# Substitutions in a minibinder against pdtaR

The target was the putative transcriptional regulatory protein pdtaR from Fundidesulfovibrio.

Target sequence: MSARVMIVEDEVIAAMATEKMLRKLGYEVCGNVTSGEEALALSEALCPDIVIMDIRLDGQLDGIDTSLKIKELCEAEVVFVSAYCDDKTRSRAQAANPRAFVSKPLDIYQLKSILGDSPVACH

Starting binder sequence: SIHIDFERSTSEDIFQILKRYIRENGVTLSDRLIRRIVGDMVRADNPQITLANFITFIPLLREEVLAARRNQ

Co-folded model of the target and the binder:
């Protein structure tokens, strides 16, 4: 079975491009949402294996706060993505214990390096 | 290739550029979706990132269309 990935991204083209790259690498995309609240609701229902999390999100929760709340719900691993990151935001992100922290724009080689080609869910 | 001068282009200029690129690549997106992408570009701190994602997406969509045709 392929690992199940949720995408949390508020720009529509970034979300669609990420989904297609993940599918090309053999991942199942189980969710593609734009807000921390949607991400929390879907994580509670589905418990993804991996979350691709934009640090900056529409709404009241940023991606770092959202990741901490998701980890209270399930064993998901989080990959943070960021367009621009000062030292304080980087420190907050790293304190949330992510699998990786990467710069936008994502490309398929970065995703392959972080996640692998044909991943199998650990559990 | 595609180049956009985000400082001098209007939203309508950008829309027409993206729509032409989509047509040239033999794929289809609704005008509503294209205008949403333009809106994201106009609001972005760095619209070159949004454009890079667009350039990544279009060939991937084209490959899906071509793969679907082979399976018919």
């Amino acid at each position: 079975m392929s690992a199940r990935v949720m995408i949390v991204e508020d720009e529509v083209i970034a979300a669609m491009a990420t989904e297609k790259m993940l599918r090309k690498l053999g991942y199942e995309v189980c969710g593609n949402v734009t807000s921390g609240e949607e991400a929390l609701a879907l994580s509670e229902a589905l418990c993804p294996d991996i979350v691709i999390m934009d640090i900056r999100l529409d709404g009241q929760l940023d991606g770092i706060d959202t990741s901490l709340k998701i980890k209270e719900l399930c064993e998901a691993e989080v990959v943070f993505v960021s367009a621009y990151c000062d030292d304080k935001t980087r420190s907050r992100a790293q304190a949330a214990n992510p699998r990786a922290f990467v710069s936008k724009p994502l490309d398929i080689y970065q995703l392959k390096s972080i996640l692998g080609d044909s991943p199998v869910a650990c559990h | 290739s595609i180049h956009i001068d985000f400082e001098r282009s209007t939203s309508e200029d950008i829309f027409q550029i993206l729509k032409r690129y989509i047509r040239e690549n033999g794929v289809t997106l609704s005008d509503r979706l294209i205008r949403r992408i333009v809106g994201d570009m106009v609001r972005a701190d760095n619209p070159q990132i949004t454009l890079a994602n667009f350039i990544t997406f279009i060939p991937l969509l084209r490959e899906e269309v071509l793969a679907a045709r082979r399976n018919q």

However plausible they seem, all structures and binding effects here were computed, not measured.

## Step 1: F57Y

Phe57, in the binder's third helix, lay against the target's Ile13, Met16, Ala17 and Lys20. Compared with the starting design, the F57Y variant was predicted to bind better, and it became the template, the best design so far. Tyrosine kept the ring and the same neighbours, so the contacts did not explain the gain.

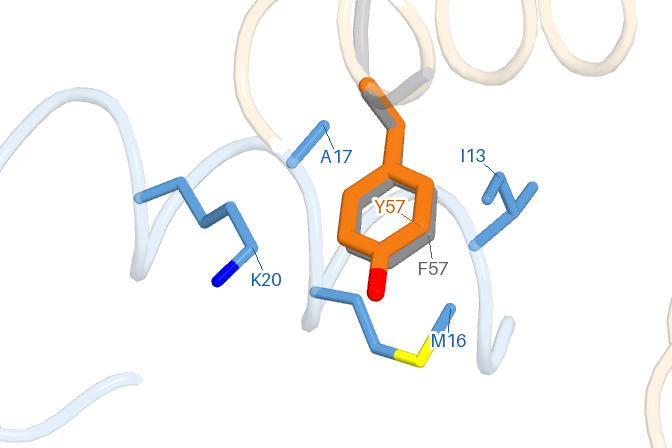
F57Y beside target Ile13, Met16, Ala17 and Lys20, with the old side chain gray, the new one orange and target residues blue. In every panel, a dashed line is a polar contact in that particular model; the discussion ignores those that don't recur across predictions.

## Step 2: D40W

Asp40, in the binder's second helix, touched the target's Glu11 and hydrogen-bonded to the backbone of its Val12. With D40W, predicted binding got far worse, and the template was kept. The variant could not be placed reliably on the target. A bulky indole probably could neither fit so close to the backbone nor replace the carboxylate's hydrogen bond.

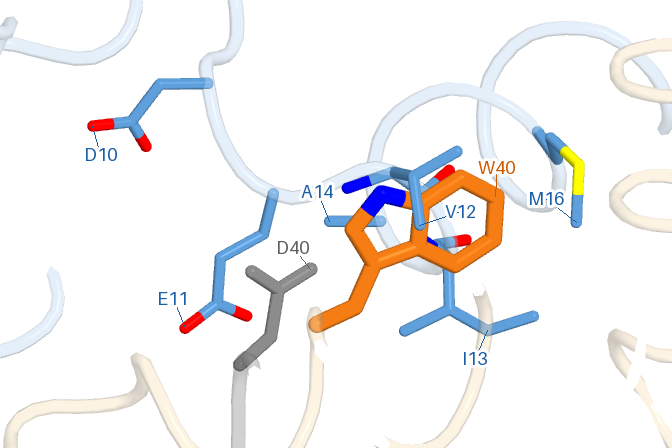
D40W laid onto the earlier design's pose, near target Glu11, Val12 and Ile13.

## Step 3: N53Y+L61E

In the binder's third helix, Asn53 touched the target's Ile13 and Ala14, and Leu61 leaned on its Lys20. The N53Y+L61E variant showed improved predicted binding and became the template.

Tyr53 kept the old contacts, reached the target's Ala17, Lys104, Pro105 and Leu106, and hydrogen-bonded to the Leu106 backbone. Glu61 formed a salt bridge with Lys20, while the binder's Leu60 gained contact with target Lys24. Wider packing and charge pairing could both have helped, but neither substitution could be credited alone.

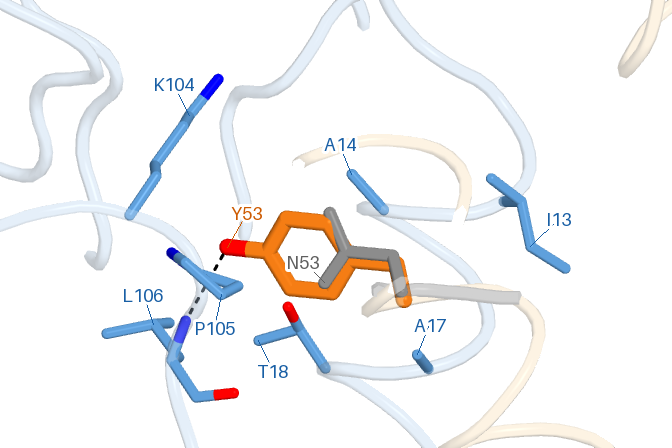
N53Y among target Ile13, Ala14, Ala17 and Lys104 to Leu106.

## Step 4: F54W+E61L

The binder's Phe54, in the third helix, rested on target Ile13, and Glu61 paired with target Lys20. What F54W+E61L did was sharply reduce predicted binding, so it was dropped. No dependable model of the complex emerged. The larger ring may have crowded Ile13, and leucine could not form a salt bridge, but the two effects were not separated.

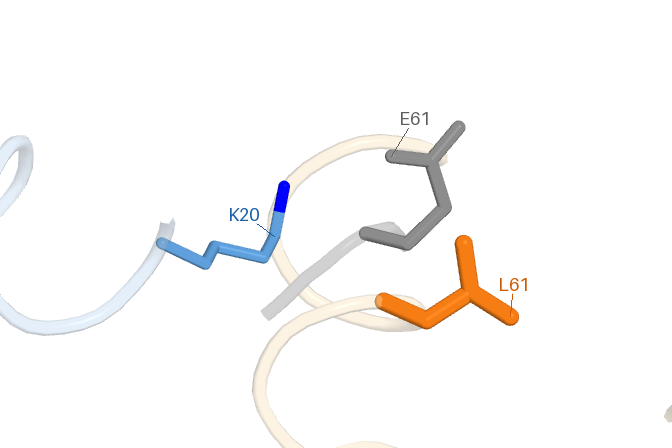
E61L beside target Lys20.

## Step 5: A52S+E64V

Along the third helix, the binder's Ala52 touched target Pro105, and Glu64 made another salt bridge to target Lys20. With A52S+E64V, the binder was expected to bind about as avidly as before, and the template stayed. Serine, still small, kept the proline contact, whereas valine only grazed Lys20. The Glu64 bridge seemed dispensable, perhaps because Glu61 remained to pair with the lysine.

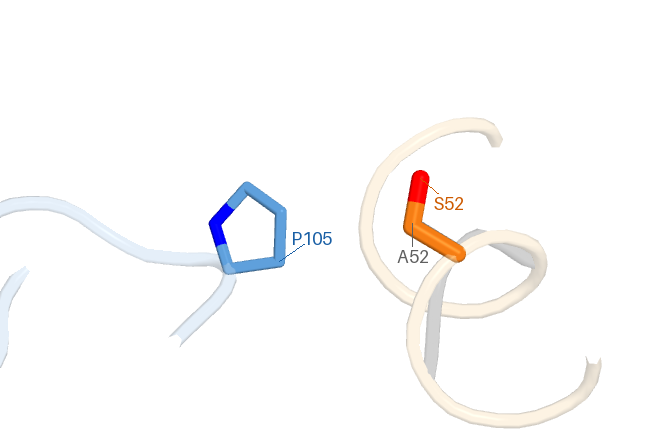
A52S next to target Pro105.

## Step 6: Y57F

The binder's Tyr57 covered the target's Ile13, Met16, Ala17 and Lys20. Set against the template, Y57F was judged equivalent in predicted binding and was not adopted. Phenylalanine touched the same residues. Although tyrosine had been favored in step 1, its hydroxyl apparently mattered little once Tyr53 and Glu61 were present.

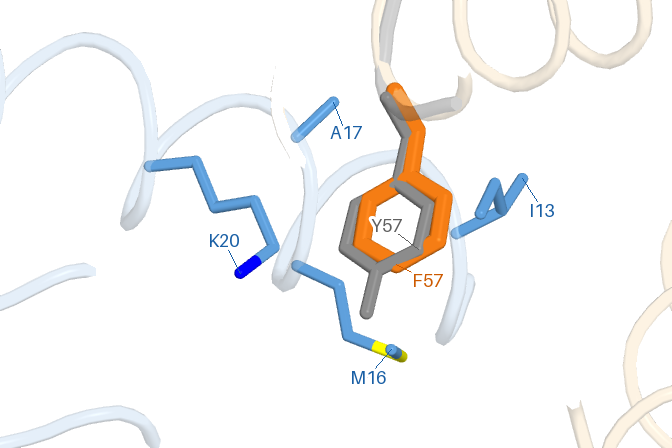
Y57F against target Ile13, Met16, Ala17 and Lys20.

## Step 7: Y53A

The binder's Tyr53 stretched from the target helix bearing Ile13 to the loop bearing Leu106. When it came to Y53A, predicted binding stayed about where it was, and so did the template. Alanine touched only Ile13 and Ala14, giving up Ala17, the loop and the hydrogen bond. The contacts did not explain this tolerance, a warning that an extensive interaction need not be an essential one.

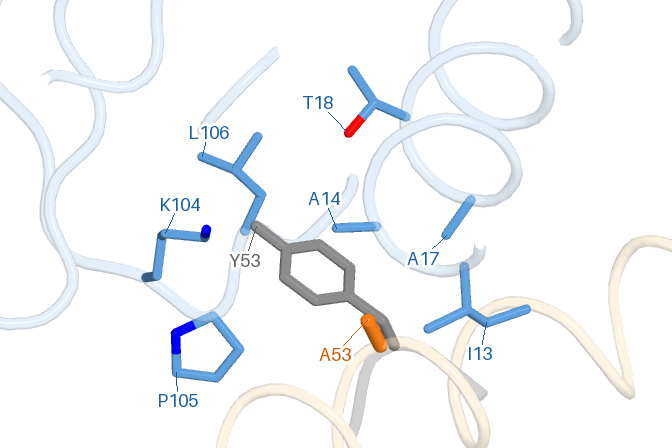
Y53A with target Ile13, Ala14, Ala17 and Lys104 to Leu106.

## Step 8: D45I+E61L

Asp45, in a binder loop, formed a salt bridge with target Arg56, as Glu61 did with target Lys20. The D45I+E61L variant showed greatly reduced predicted binding and was discarded.

Ile45 still touched Arg56, without a charge to offer, and Leu61 shifted to target Met16. The binder's Tyr53, Thr56 and Leu60 lost the target's Ala17, Met21 and Lys24, respectively. Removing both charge pairs probably loosened the third helix. E61L was shared with step 4, but was never tried alone on this template.

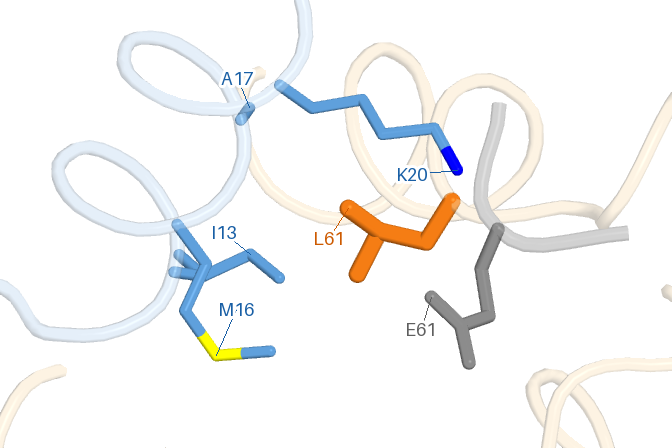
E61L near target Ile13, Met16, Ala17 and Lys20.

## Step 9: I49E+L60Q

In the binder's third helix, Ile49 sat against the target's Ala83, Lys104 and Pro105, and Leu60 against its Lys20, Met21 and Lys24. The effect of I49E+L60Q was to lower predicted binding, and the template was retained. Glu49 lost Ala83, Gln60 kept only Lys20, and the binder's Thr56 left Met21. Polar groups likely suited these spots less well, since even lysine offers a hydrocarbon stem for packing, though either substitution could have been responsible.

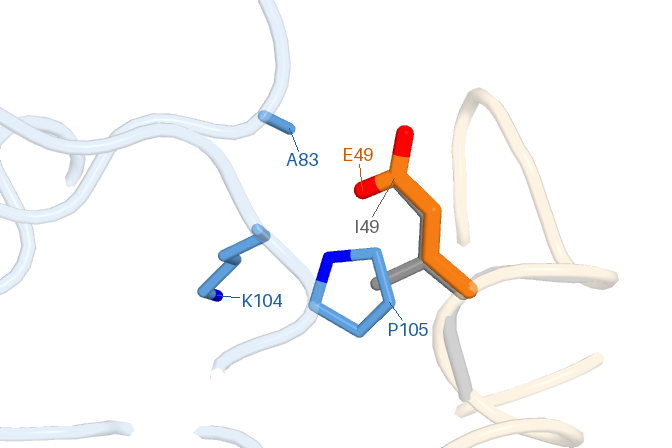
I49E beside target Ala83, Lys104 and Pro105.

## Step 10: R36M

Arg36, in the binder's second helix, lay against target Val12. With R36M, the binder was predicted to hold the target much as before, so nothing was carried forward. Methionine preserved the contact, suggesting that the valine was served by the long nonpolar stretch of either side chain, with no need for a charge.

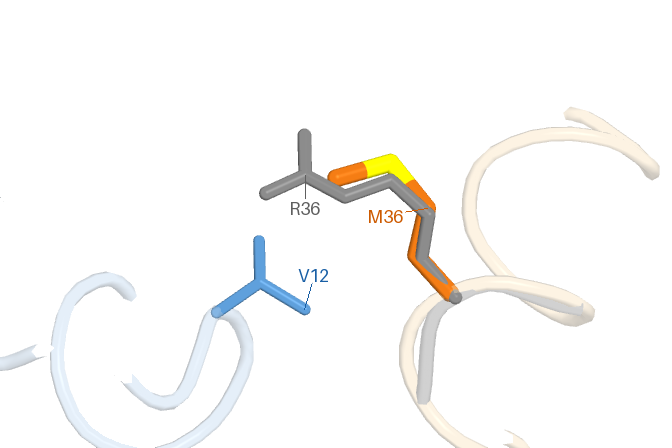
R36M against target Val12.

## Step 11: Y53M+Y57W

The binder's Tyr53 reached the target's Leu106 loop, while Tyr57 covered its Ile13, Met16, Ala17 and Lys20. The Y53M+Y57W variant was rated about equal to the template in predicted binding and did not replace it.

Met53 touched Ile13, Ala14, Pro105 and Leu106 without the hydrogen bond, and Trp57 kept the tyrosine's partners. The binder's Leu33 lost target Val12 and Met16, and Leu60 lost target Lys24. The patch under position 57 seemed open enough for a larger ring, with some adjustment around it.

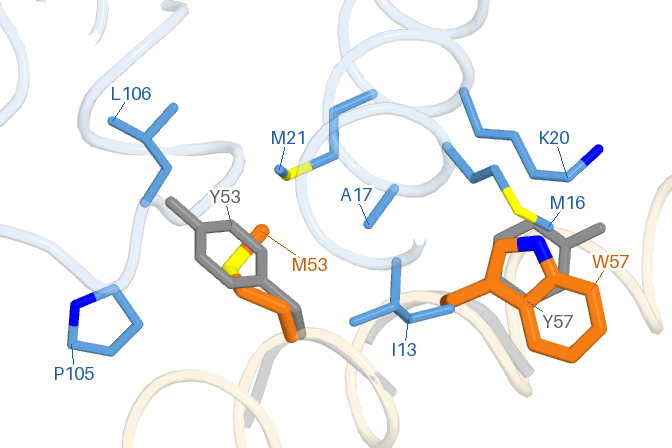
Y53M+Y57W with target Ile13, Met16, Ala17, Lys20, Pro105 and Leu106.

## Step 12: E61H

The binder's Glu61 both touched target Lys20 and paired with its charge. For E61H, predicted binding remained essentially level, leaving the template in place. Histidine kept the contact without the salt bridge. That bridge therefore appeared optional, perhaps because the binder's Glu64 could still supply a negative charge.

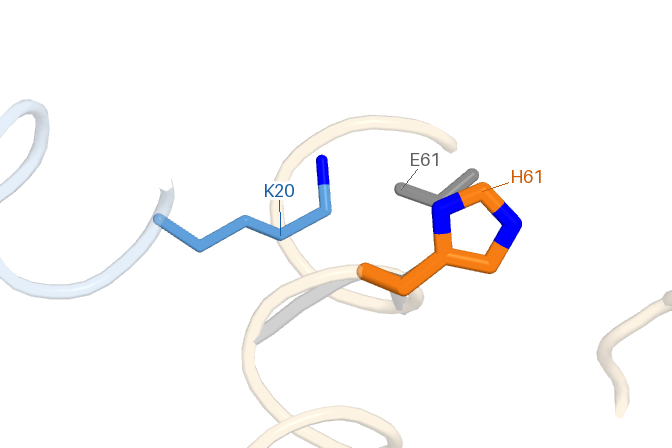
E61H beside target Lys20.

## Step 13: M41F+Y57F

Met41, in the binder's second helix, had no consistent contact with the target, whereas Tyr57 lay across target Ile13, Met16, Ala17 and Lys20. The M41F+Y57F variant showed little change in predicted binding and was not kept.

Phe41 likewise made no lasting contact, and Phe57 retained the ring's neighbours. The second helix seemed to resettle: Ile37 gained target Met16, Leu33 lost target Val12, and Asp40 touched Val12 while nearing the like charge of target Glu11. These shifts may have been minor or offsetting.

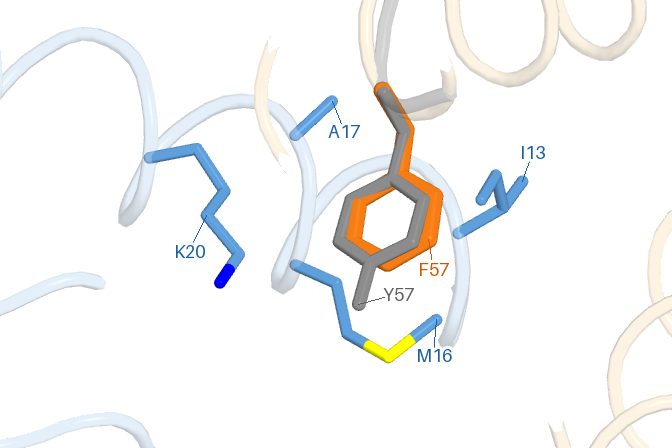
Y57F over target Ile13, Met16, Ala17 and Lys20.

## Step 14: I37H+E64A

Ile37, in the binder's second helix, pressed on target Ile13, and Glu64 paired with target Lys20. What I37H+E64A did was cut predicted binding steeply, and it was set aside.

His37 and Ala64 only brushed those partners. The binder also lost Leu33's contact and Asp40's hydrogen bond with target Val12, and Glu61's packing against Lys20. Since Glu64 had been replaceable in step 5, the likelier cause was a polar ring facing the hydrophobic Ile13, although I37H was not isolated.

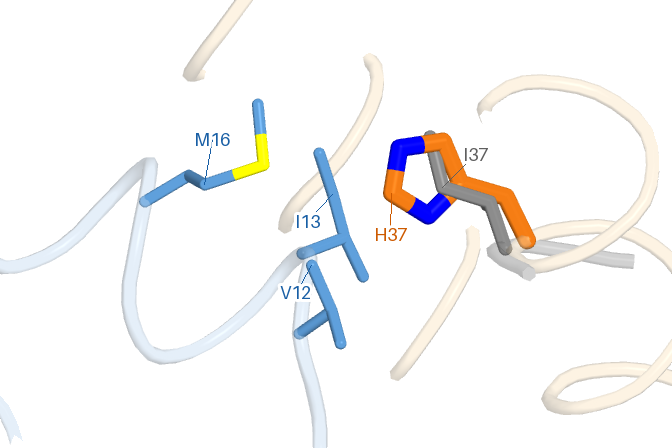
I37H near target Val12, Ile13 and Met16.

## Step 15: D40S+I49R

The binder's Asp40 hydrogen-bonded to the target's Val12 backbone, and Ile49 met its Ala83, Lys104 and Pro105. With D40S+I49R, the binder was expected to bind less avidly, so the template stood. Ser40 hydrogen-bonded to target Glu11 instead, Arg49 kept the isoleucine's neighbours, and the binder's Leu33 lost Val12. The missing backbone bond, a positive charge near Lys104, or both may have been costly.

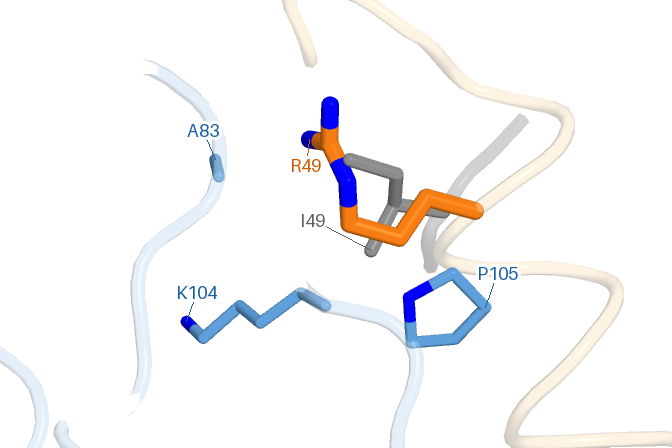
I49R among target Ala83, Lys104 and Pro105.

## Step 16: I49V

Here the binder's Ile49, which touched target Ala83, Lys104 and Pro105, was shortened by one carbon. Against the template, I49V was judged comparable in predicted binding and was not taken up. Valine lost Ala83 but kept the others. Read with steps 9 and 15, this suggested that nonpolar character mattered more than reaching Ala83.

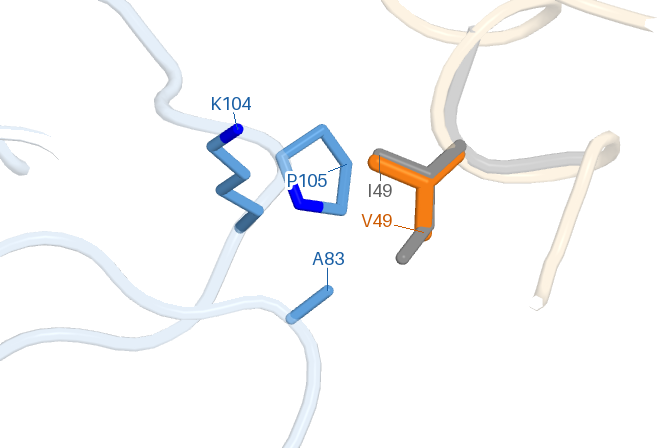
I49V with target Ala83, Lys104 and Pro105.

## Step 17: R36M+Y53R

The binder's Arg36 touched target Val12, and Tyr53 lay between the target's Ile13 helix and Leu106 loop. When it came to R36M+Y53R, predicted binding got much worse, and the template was unchanged. The binder's position on the target became uncertain. R36M alone had been neutral, which pointed to Y53R. A site that accepted tyrosine, alanine and methionine probably could not accommodate a long, positive side chain among nonpolar residues and near target Lys104.

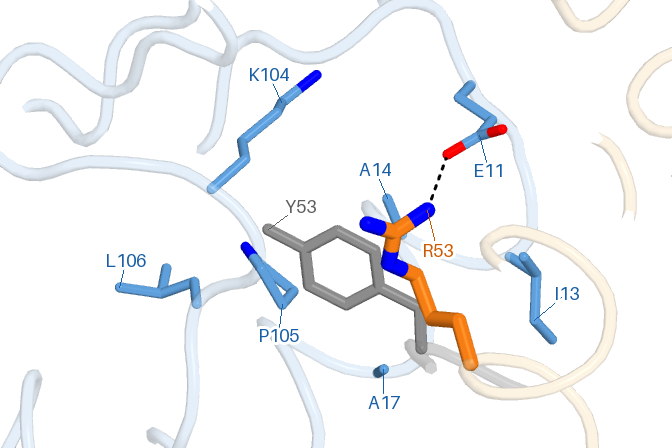
Y53R amid target Glu11, Ile13, Ala14, Ala17 and Lys104 to Leu106.

## The final design

The best design was the template from step 3, carrying N53Y+F57Y+L61E. It was predicted to bind far better than the starting design, with a confidently modelled interface.

Final binder sequence: SIHIDFERSTSEDIFQILKRYIRENGVTLSDRLIRRIVGDMVRADNPQITLAYFITYIPLEREEVLAARRNQ

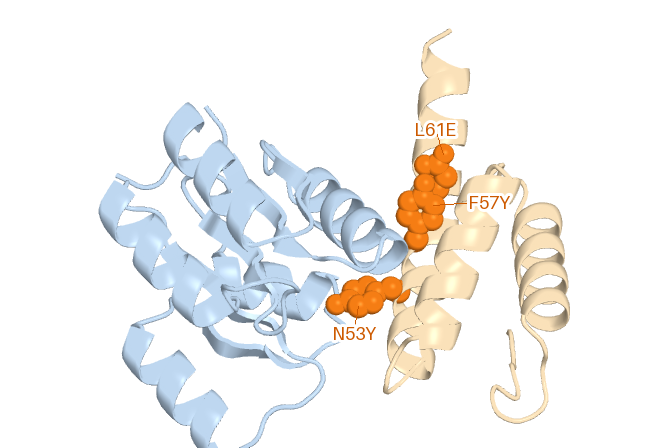
The whole final complex, with the target pale blue, the binder pale orange and side chains that differ from the start as orange spheres.

## What this target wants from a binder

The predictions favored hydrophobic cover for the target helix running from Val12 to Met21. On the binder, that meant an aromatic ring at 57, Ile37 and Phe54 against target Ile13, and Leu60 against target Met21. Position 49 suited isoleucine or valine beside target Pro105. At 53, tyrosine reached furthest, though alanine and methionine were tolerated.

Around this core, the predictions favored binder Asp40 at the target's Val12 backbone, Asp45 opposite target Arg56, and glutamate at 61 or 64 near target Lys20, where either bridge alone could be spared. Binder positions 36, 41 and 52 accepted the replacements tried.

The clearest things to avoid were tryptophan at 40 and arginine at 53. Evidence from paired substitutions only also argued against histidine at 37, serine at 40, isoleucine at 45, a charge at 49, tryptophan at 54, glutamine at 60 and a return to leucine at 61.